Mutating an antibody Fv against a helix-turn-helix protein

The target is a helix-turn-helix protein from Chitinophagaceae: MAKSDKQPTVKQLSDSDIDQIFSRIGKILKEKRKQMDISLDDLAYESGVSRSTLTRMLDGEDVNVRNLLKVVYSLNLSIDQVISFKK

The starting Fv, with heavy (HC) and light (LC) chains each numbered sequentially: VH: QVQLQESGPGLVKPSETLSLTCTVSGGSGILRFQLRGWIRQPPGKGLEWIGSISRSGTTYYNPSLKSRVTISVDTSKNQFSLKMNSMTAADTAVYYCARLSYVLIGDDIRYPLGYVSYWGQGTLVTVSS VL: QSALTQPPSVSGAPGQRVAISCTGSSANIGGGNPVHWYQQLPRTAPKLLIYGSNKRASGVPDRFSGSQSGTSASLVITGLQPEDEADYFCQSTDSSGRALVFGTGTKVTVL

All structures and outcomes here are computed predictions, and no binding has been measured.

Problem. What does mutating HC serine 28 to leucine, in CDR-H1, do to the starting design?

Solution. The modelled interaction is about as strong as before. Ser28 rests against target Gln35 and Met36, while leucine reaches only Gln35. HC Arg32 gains a hydrogen bond to the backbone of target Tyr73, but there is no net benefit, so the starting design remains the parent.

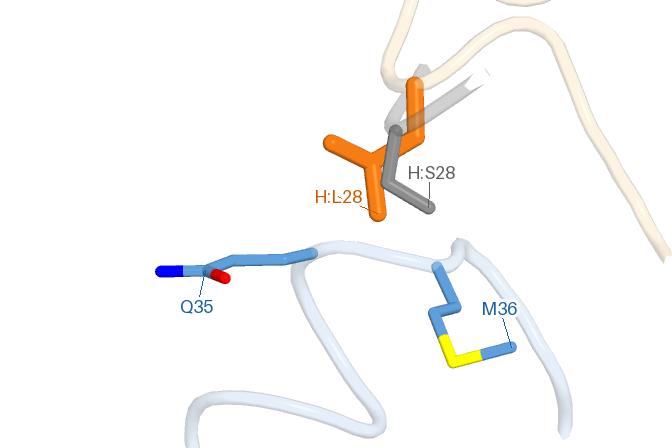
HC serine 28 to leucine near target Gln35 and Met36, with the old side chain gray, the new one orange and target residues blue. Each close-up shows one of several predicted models, with close polar atoms joined by dashes; some don't hold up in repeat predictions, and the text doesn't count them.

Problem. What follows from changing HC leucine 35 to proline, also in CDR-H1?

Solution. Predicted strength hardly moves. Proline restricts the backbone, but neither residue makes lasting contact with the target. The parent is unchanged.

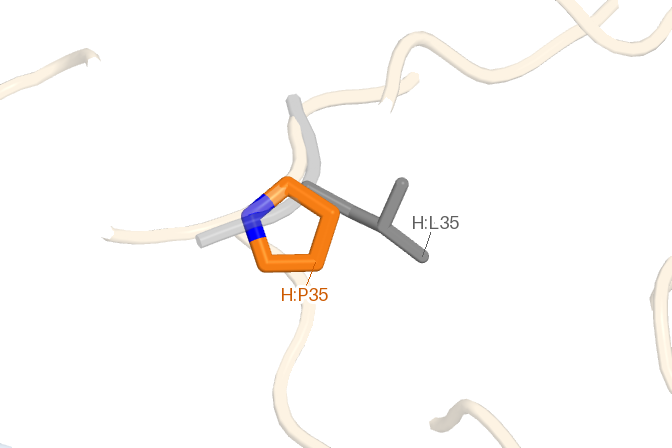
HC leucine 35 to proline, with no target residue close enough to draw.

Problem. How does HC arginine 55 to lysine, in CDR-H2, compare with the parent?

Solution. The two are roughly level in the model. Arg55 lies against target Glu46 and forms a salt bridge with it. Lysine loses the packing but keeps the bridge, suggesting that either positive side chain can serve here. The mutation is not kept.

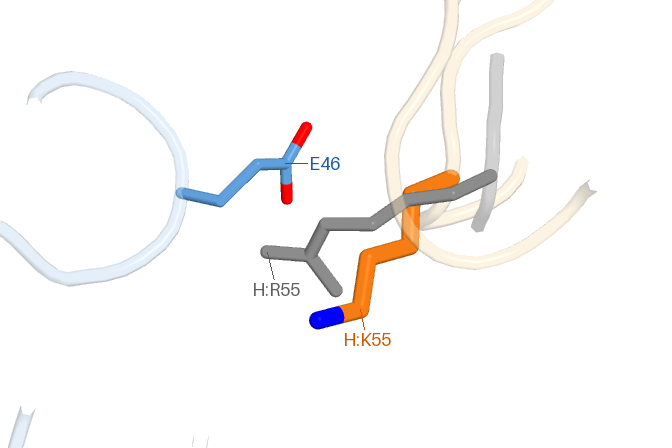
HC arginine 55 to lysine beside target Glu46.

Problem. A variant combines HC serine 28 to leucine and glutamine 34 to histidine, in CDR-H1, with isoleucine 109 to leucine, in CDR-H3. How does it fare?

Solution. The modelled interaction gets stronger, and this variant becomes the parent. Gln34 only grazes target Met36, Ile38 and Glu46, whereas histidine sits against Ile38 and hydrogen-bonds to Asp42. HC Leu109 keeps isoleucine's contacts with target Ala44 and Gly48 and trades Tyr45 for Val49. HC Leu28 has no lasting contact. Elsewhere, HC Arg32 gains the bond to target Tyr73, and HC Arg55 stops packing on target Glu46.

Leu28 alone made little difference, which points toward the other two mutations, though neither can be credited individually.

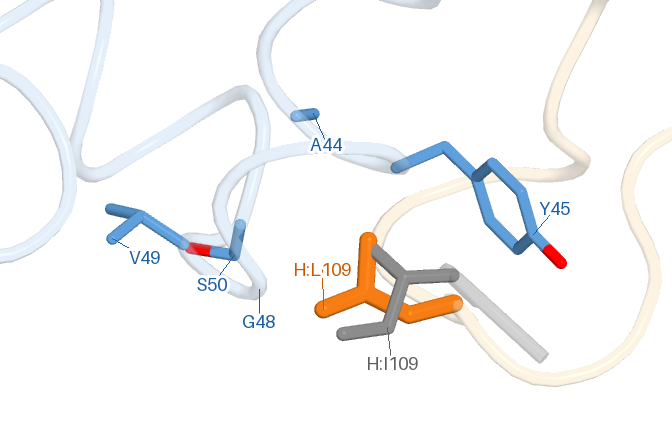
HC isoleucine 109 to leucine among target Ala44, Tyr45, Gly48, Val49 and Ser50.

Problem. What happens on shortening HC leucine 104 to valine, in CDR-H3?

Solution. The modelled interaction gets weaker, so the parent stays. Both residues pack against target Asp41 and hydrogen-bond to it through their backbone. However, the backbone bond from HC Gly106 to target Arg51 disappears, as does the bond from HC Arg32 to target Tyr73. Valine branches closer to the backbone and may seat the loop differently.

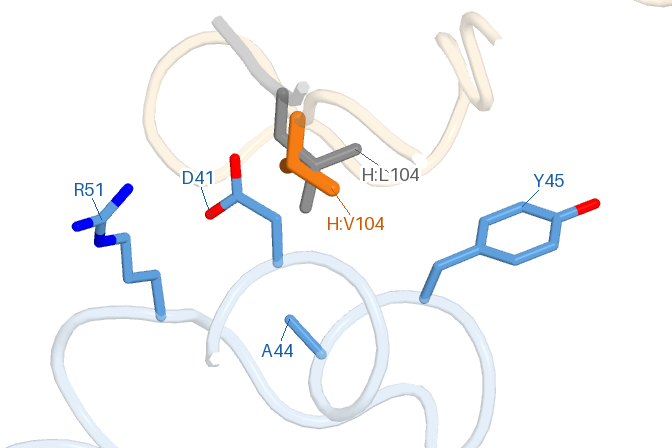
HC leucine 104 to valine near target Asp41, Ala44, Tyr45 and Arg51.

Problem. With a long, charged side chain instead, what is the effect of HC leucine 104 to arginine?

Solution. The modelled interaction becomes much weaker, and the variant is dropped. The model cannot place it reliably on the target. Arginine might seem a natural partner for target Asp41, but the parent's hydrogen bond comes from the backbone, and the side chain's fit probably matters more than an opposite charge.

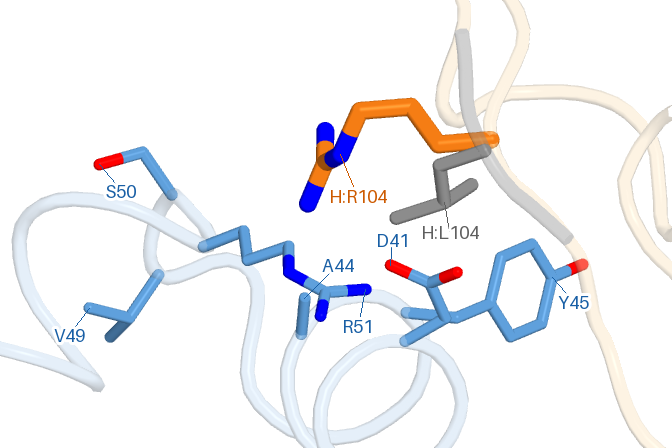
HC leucine 104 to arginine near target Asp41, Ala44, Tyr45 and Arg51.

Problem. What comes of HC leucine 28 to threonine and arginine 32 to serine, in CDR-H1, together with aspartate 107 to tyrosine, in CDR-H3?

Solution. Predicted binding weakens sharply, and the parent stands. No dependable complex emerges. In the parent, HC Leu28 has no regular partner, HC Arg32 bonds to the backbone of target Tyr73 and leans on Asn76, and HC Asp107 touches target Ser50 and hydrogen-bonds to Ser52. Two polar attachments change at once, so this variant cannot separate their effects.

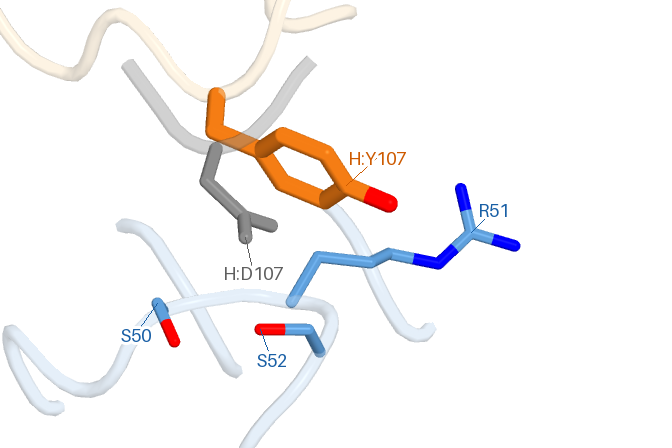
HC aspartate 107 to tyrosine beside target Ser50, Arg51 and Ser52.

Problem. How does a variant with HC arginine 32 to alanine, leucine 104 to asparagine and leucine 109 to histidine behave?

Solution. Its modelled interaction is far weaker, and it is set aside. Its position on the target is uncertain. Alanine lacks the reach of HC Arg32 toward target Tyr73, and more polar groups replace the leucines that cover target Asp41, Ala44, Gly48 and Val49. Any of these changes could contribute.

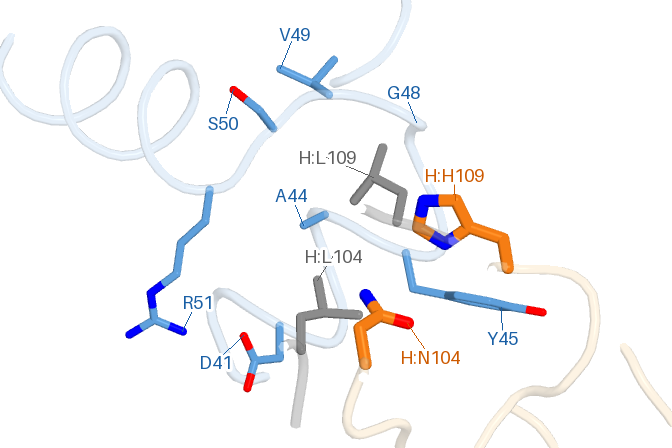
HC leucine 104 to asparagine and leucine 109 to histidine near target Asp41, Ala44, Tyr45, Gly48 and Val49.

Problem. What does an aromatic ring do in HC leucine 104 to phenylalanine?

Solution. It makes the modelled interaction much weaker, and leucine stays. No reliable binding arrangement is found. Since smaller valine and larger phenylalanine both fall short, being hydrophobic is apparently not enough: the surface by target Asp41 seems to suit leucine's size and shape.

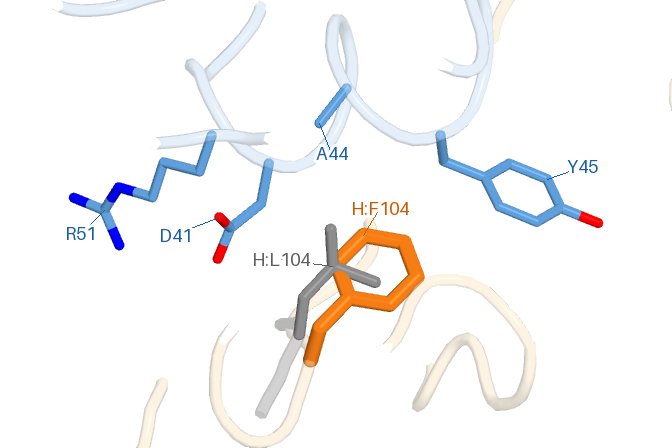
HC leucine 104 to phenylalanine near target Asp41, Ala44, Tyr45 and Arg51.

Problem. What results from HC arginine 32 to leucine, combined with serine 101 to alanine and tyrosine 102 to leucine in CDR-H3?

Solution. A large loss of predicted strength results, so none is kept. The model settles on no clear placement. In the parent, HC Ser101 just brushes target Asp42, while HC Tyr102 bonds to Asp42 through its backbone and packs against it and Tyr45. Losing that ring may matter, but so may losing the bond from HC Arg32 to target Tyr73.

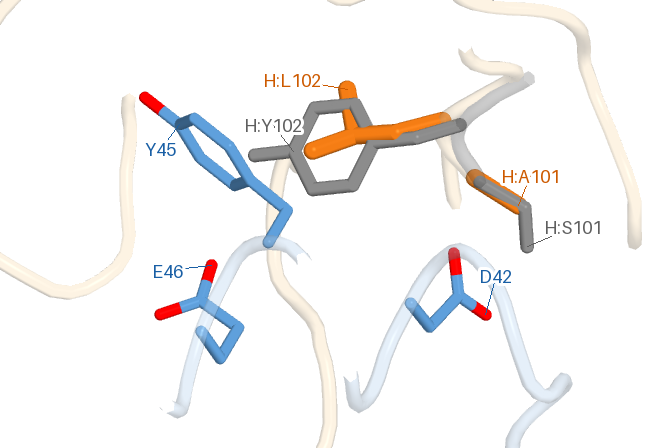
HC tyrosine 102 to leucine and serine 101 to alanine, laid onto the parent's pose near target Asp42, Tyr45 and Glu46.

Problem. What does HC aspartate 107 to tyrosine do by itself?

Solution. The modelled interaction gets far weaker, and the parent is retained. Again there is no trustworthy complex. Aspartate's compact carboxylate is well suited to accepting hydrogen bonds from the side chain and backbone of target Ser52, at the start of a helix. A bulky, neutral tyrosine probably cannot do the same. This mutation alone could account for the loss in the earlier triple variant containing it.

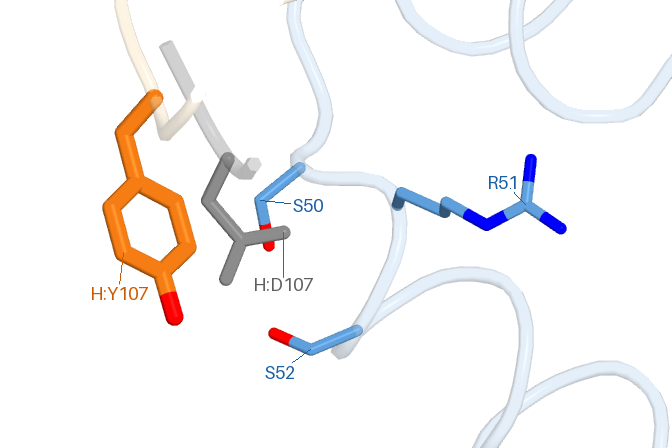
HC aspartate 107 to tyrosine, alone, beside target Ser50, Arg51 and Ser52.

Problem. What is the effect of HC arginine 36 to tryptophan, in CDR-H1?

Solution. The modelled interaction gets stronger, making this the new parent. Neither side chain holds a contact with the target. Nearby, HC Leu31 comes to rest on target Met36, and HC His34 loses its packing on target Ile38. Tryptophan may alter how the loop is supported, but the contacts do not explain the gain.

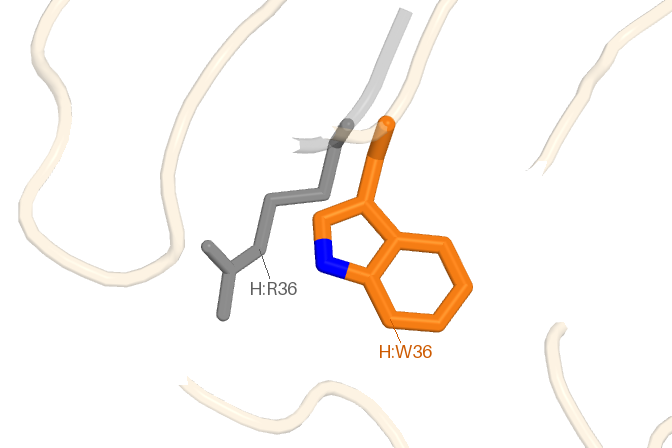
HC arginine 36 to tryptophan, with no target residue close enough to draw.

Problem. On this parent, what does HC leucine 35 to proline do?

Solution. Predicted binding grows stronger, and the proline is carried forward. Position 35 still stays off the target, but contacts around it shift. HC Ile30 takes over from HC Leu28 and Leu31 against target Met36, HC Phe33 gains target Leu75 and Asn76, and HC Arg32 loses a bond to the backbone of target Ser74. Proline plausibly favors a loop shape that presents these hydrophobic side chains well. It was neutral in the starting design, so its value appears to depend on the accompanying mutations.

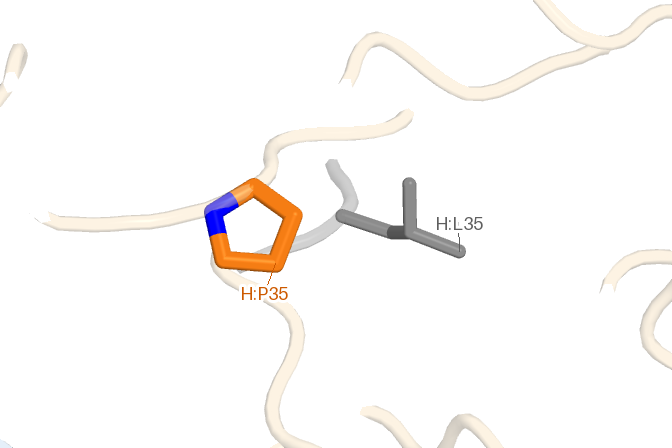
HC leucine 35 to proline in the Trp36 parent, with no target residue close enough to draw.

Problem. How do HC leucine 28 to isoleucine, tyrosine 102 to phenylalanine and leucine 109 to valine act together?

Solution. They leave the modelled interaction much weaker and are not adopted. HC position 28 loses a faint touch on target Met36. HC Phe102 preserves tyrosine's contacts with target Asp42 and Tyr45, while the shorter HC Val109 keeps target Ala44 and Gly48 but misses Val49. HC Ile30 leaves target Met36, and HC Phe33 leaves target Ile38 and Leu75. New hydrogen bonds from HC Leu104 to target Arg51 and HC Asp107 to target Ser52 apparently cannot offset the lost packing, though no single mutation can be blamed.

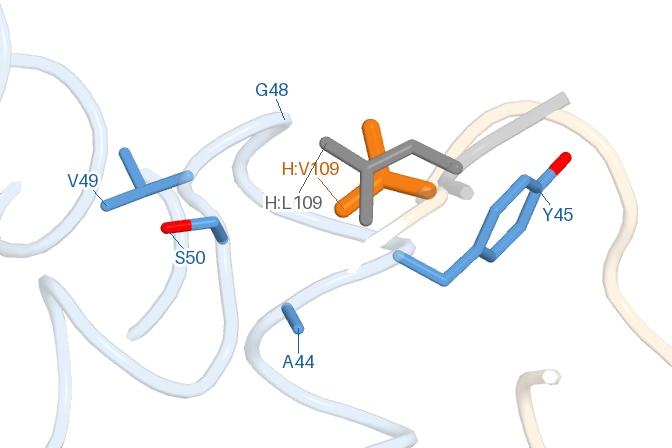
HC leucine 109 to valine among target Ala44, Tyr45, Gly48, Val49 and Ser50.

Problem. What happens with HC proline 112 to tyrosine, in CDR-H3?

Solution. Predicted strength drops steeply, so proline remains. Pro112 lies against target Tyr45, whereas the variant cannot be positioned with any certainty. Proline's compact ring suits an aromatic face and stiffens the loop, and tyrosine may sacrifice both advantages.

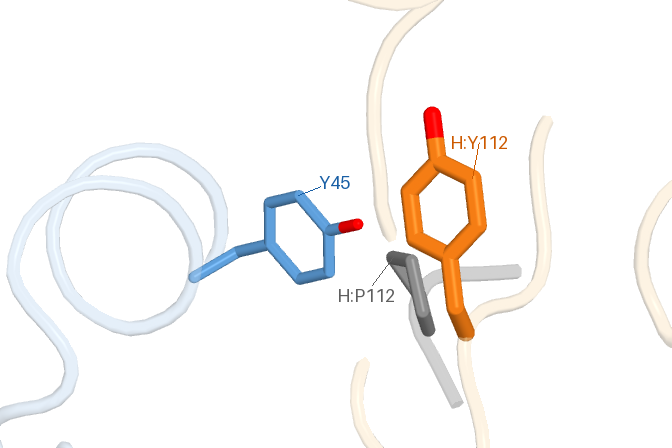
HC proline 112 to tyrosine beside target Tyr45.

Problem. What is the outcome of HC histidine 34 to leucine?

Solution. The modelled interaction gets much weaker, and histidine is kept. In this parent, His34 hydrogen-bonds to the backbone of target Met36 and packs against Ile38. Leucine keeps Ile38 and touches Asp42, but its side chain cannot hydrogen-bond. HC Phe33 shifts from target Leu75 and Asn76 to Glu46 and Ser74. HC Arg55 loses a bond to the backbone of target Ser74, while HC Arg99 gains one to that of target Asp37. The site seems to favor histidine's combination of packing and hydrogen bonding.

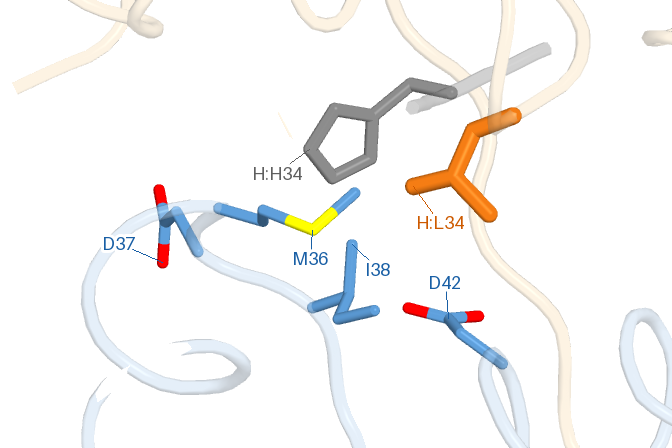
HC histidine 34 to leucine near target Met36, Asp37, Ile38 and Asp42.

Problem. What does HC valine 116 to isoleucine, in CDR-H3, change?

Solution. The modelled interaction stays about the same. Neither residue engages the target consistently, so the extra carbon has little to act on. The parent is kept.

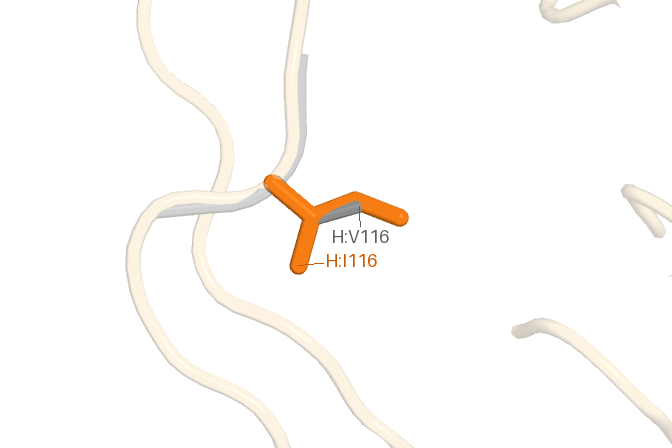
HC valine 116 to isoleucine, with no target residue close enough to draw.

The best design overall carries HC serine 28 to leucine, glutamine 34 to histidine, leucine 35 to proline, arginine 36 to tryptophan and isoleucine 109 to leucine, with LC unchanged. Its modelled interaction is far stronger than the starting design's, and its interface is confidently predicted.

Its sequence is: VH: QVQLQESGPGLVKPSETLSLTCTVSGGLGILRFHPWGWIRQPPGKGLEWIGSISRSGTTYYNPSLKSRVTISVDTSKNQFSLKMNSMTAADTAVYYCARLSYVLIGDDLRYPLGYVSYWGQGTLVTVSS VL: QSALTQPPSVSGAPGQRVAISCTGSSANIGGGNPVHWYQQLPRTAPKLLIYGSNKRASGVPDRFSGSQSGTSASLVITGLQPEDEADYFCQSTDSSGRALVFGTGTKVTVL

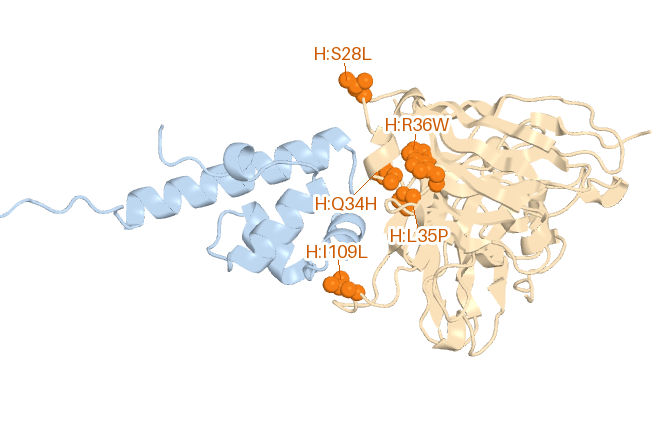
The whole final complex, with the target pale blue, the binder pale orange and side chains that differ from the start as orange spheres.

For this target, the predictions favor an interface carried by HC. In CDR-H1, they favor hydrophobic Ile30 and Phe33 covering target Met36, Ile38 and Leu75, with HC His34 both packing and hydrogen-bonding. HC Pro35 and Trp36 appear to help indirectly. Positive side chains at HC 55 and 99 face target Glu46 and Asp37, though position 99 is untested.

In CDR-H3, the predictions favor leucine at 104 against target Asp41, aspartate at 107 bonding to target Ser52, and leucine at 109 over target Ala44, Gly48 and Val49. HC Tyr102 and Pro112 meet target Tyr45, while the backbones of HC 102, 104 and 106 bond to target Asp42, Asp41 and Arg51, respectively. The predictions argue against resizing or charging HC Leu104, putting tyrosine at HC 107 or 112, and giving HC 34 a purely hydrophobic side chain.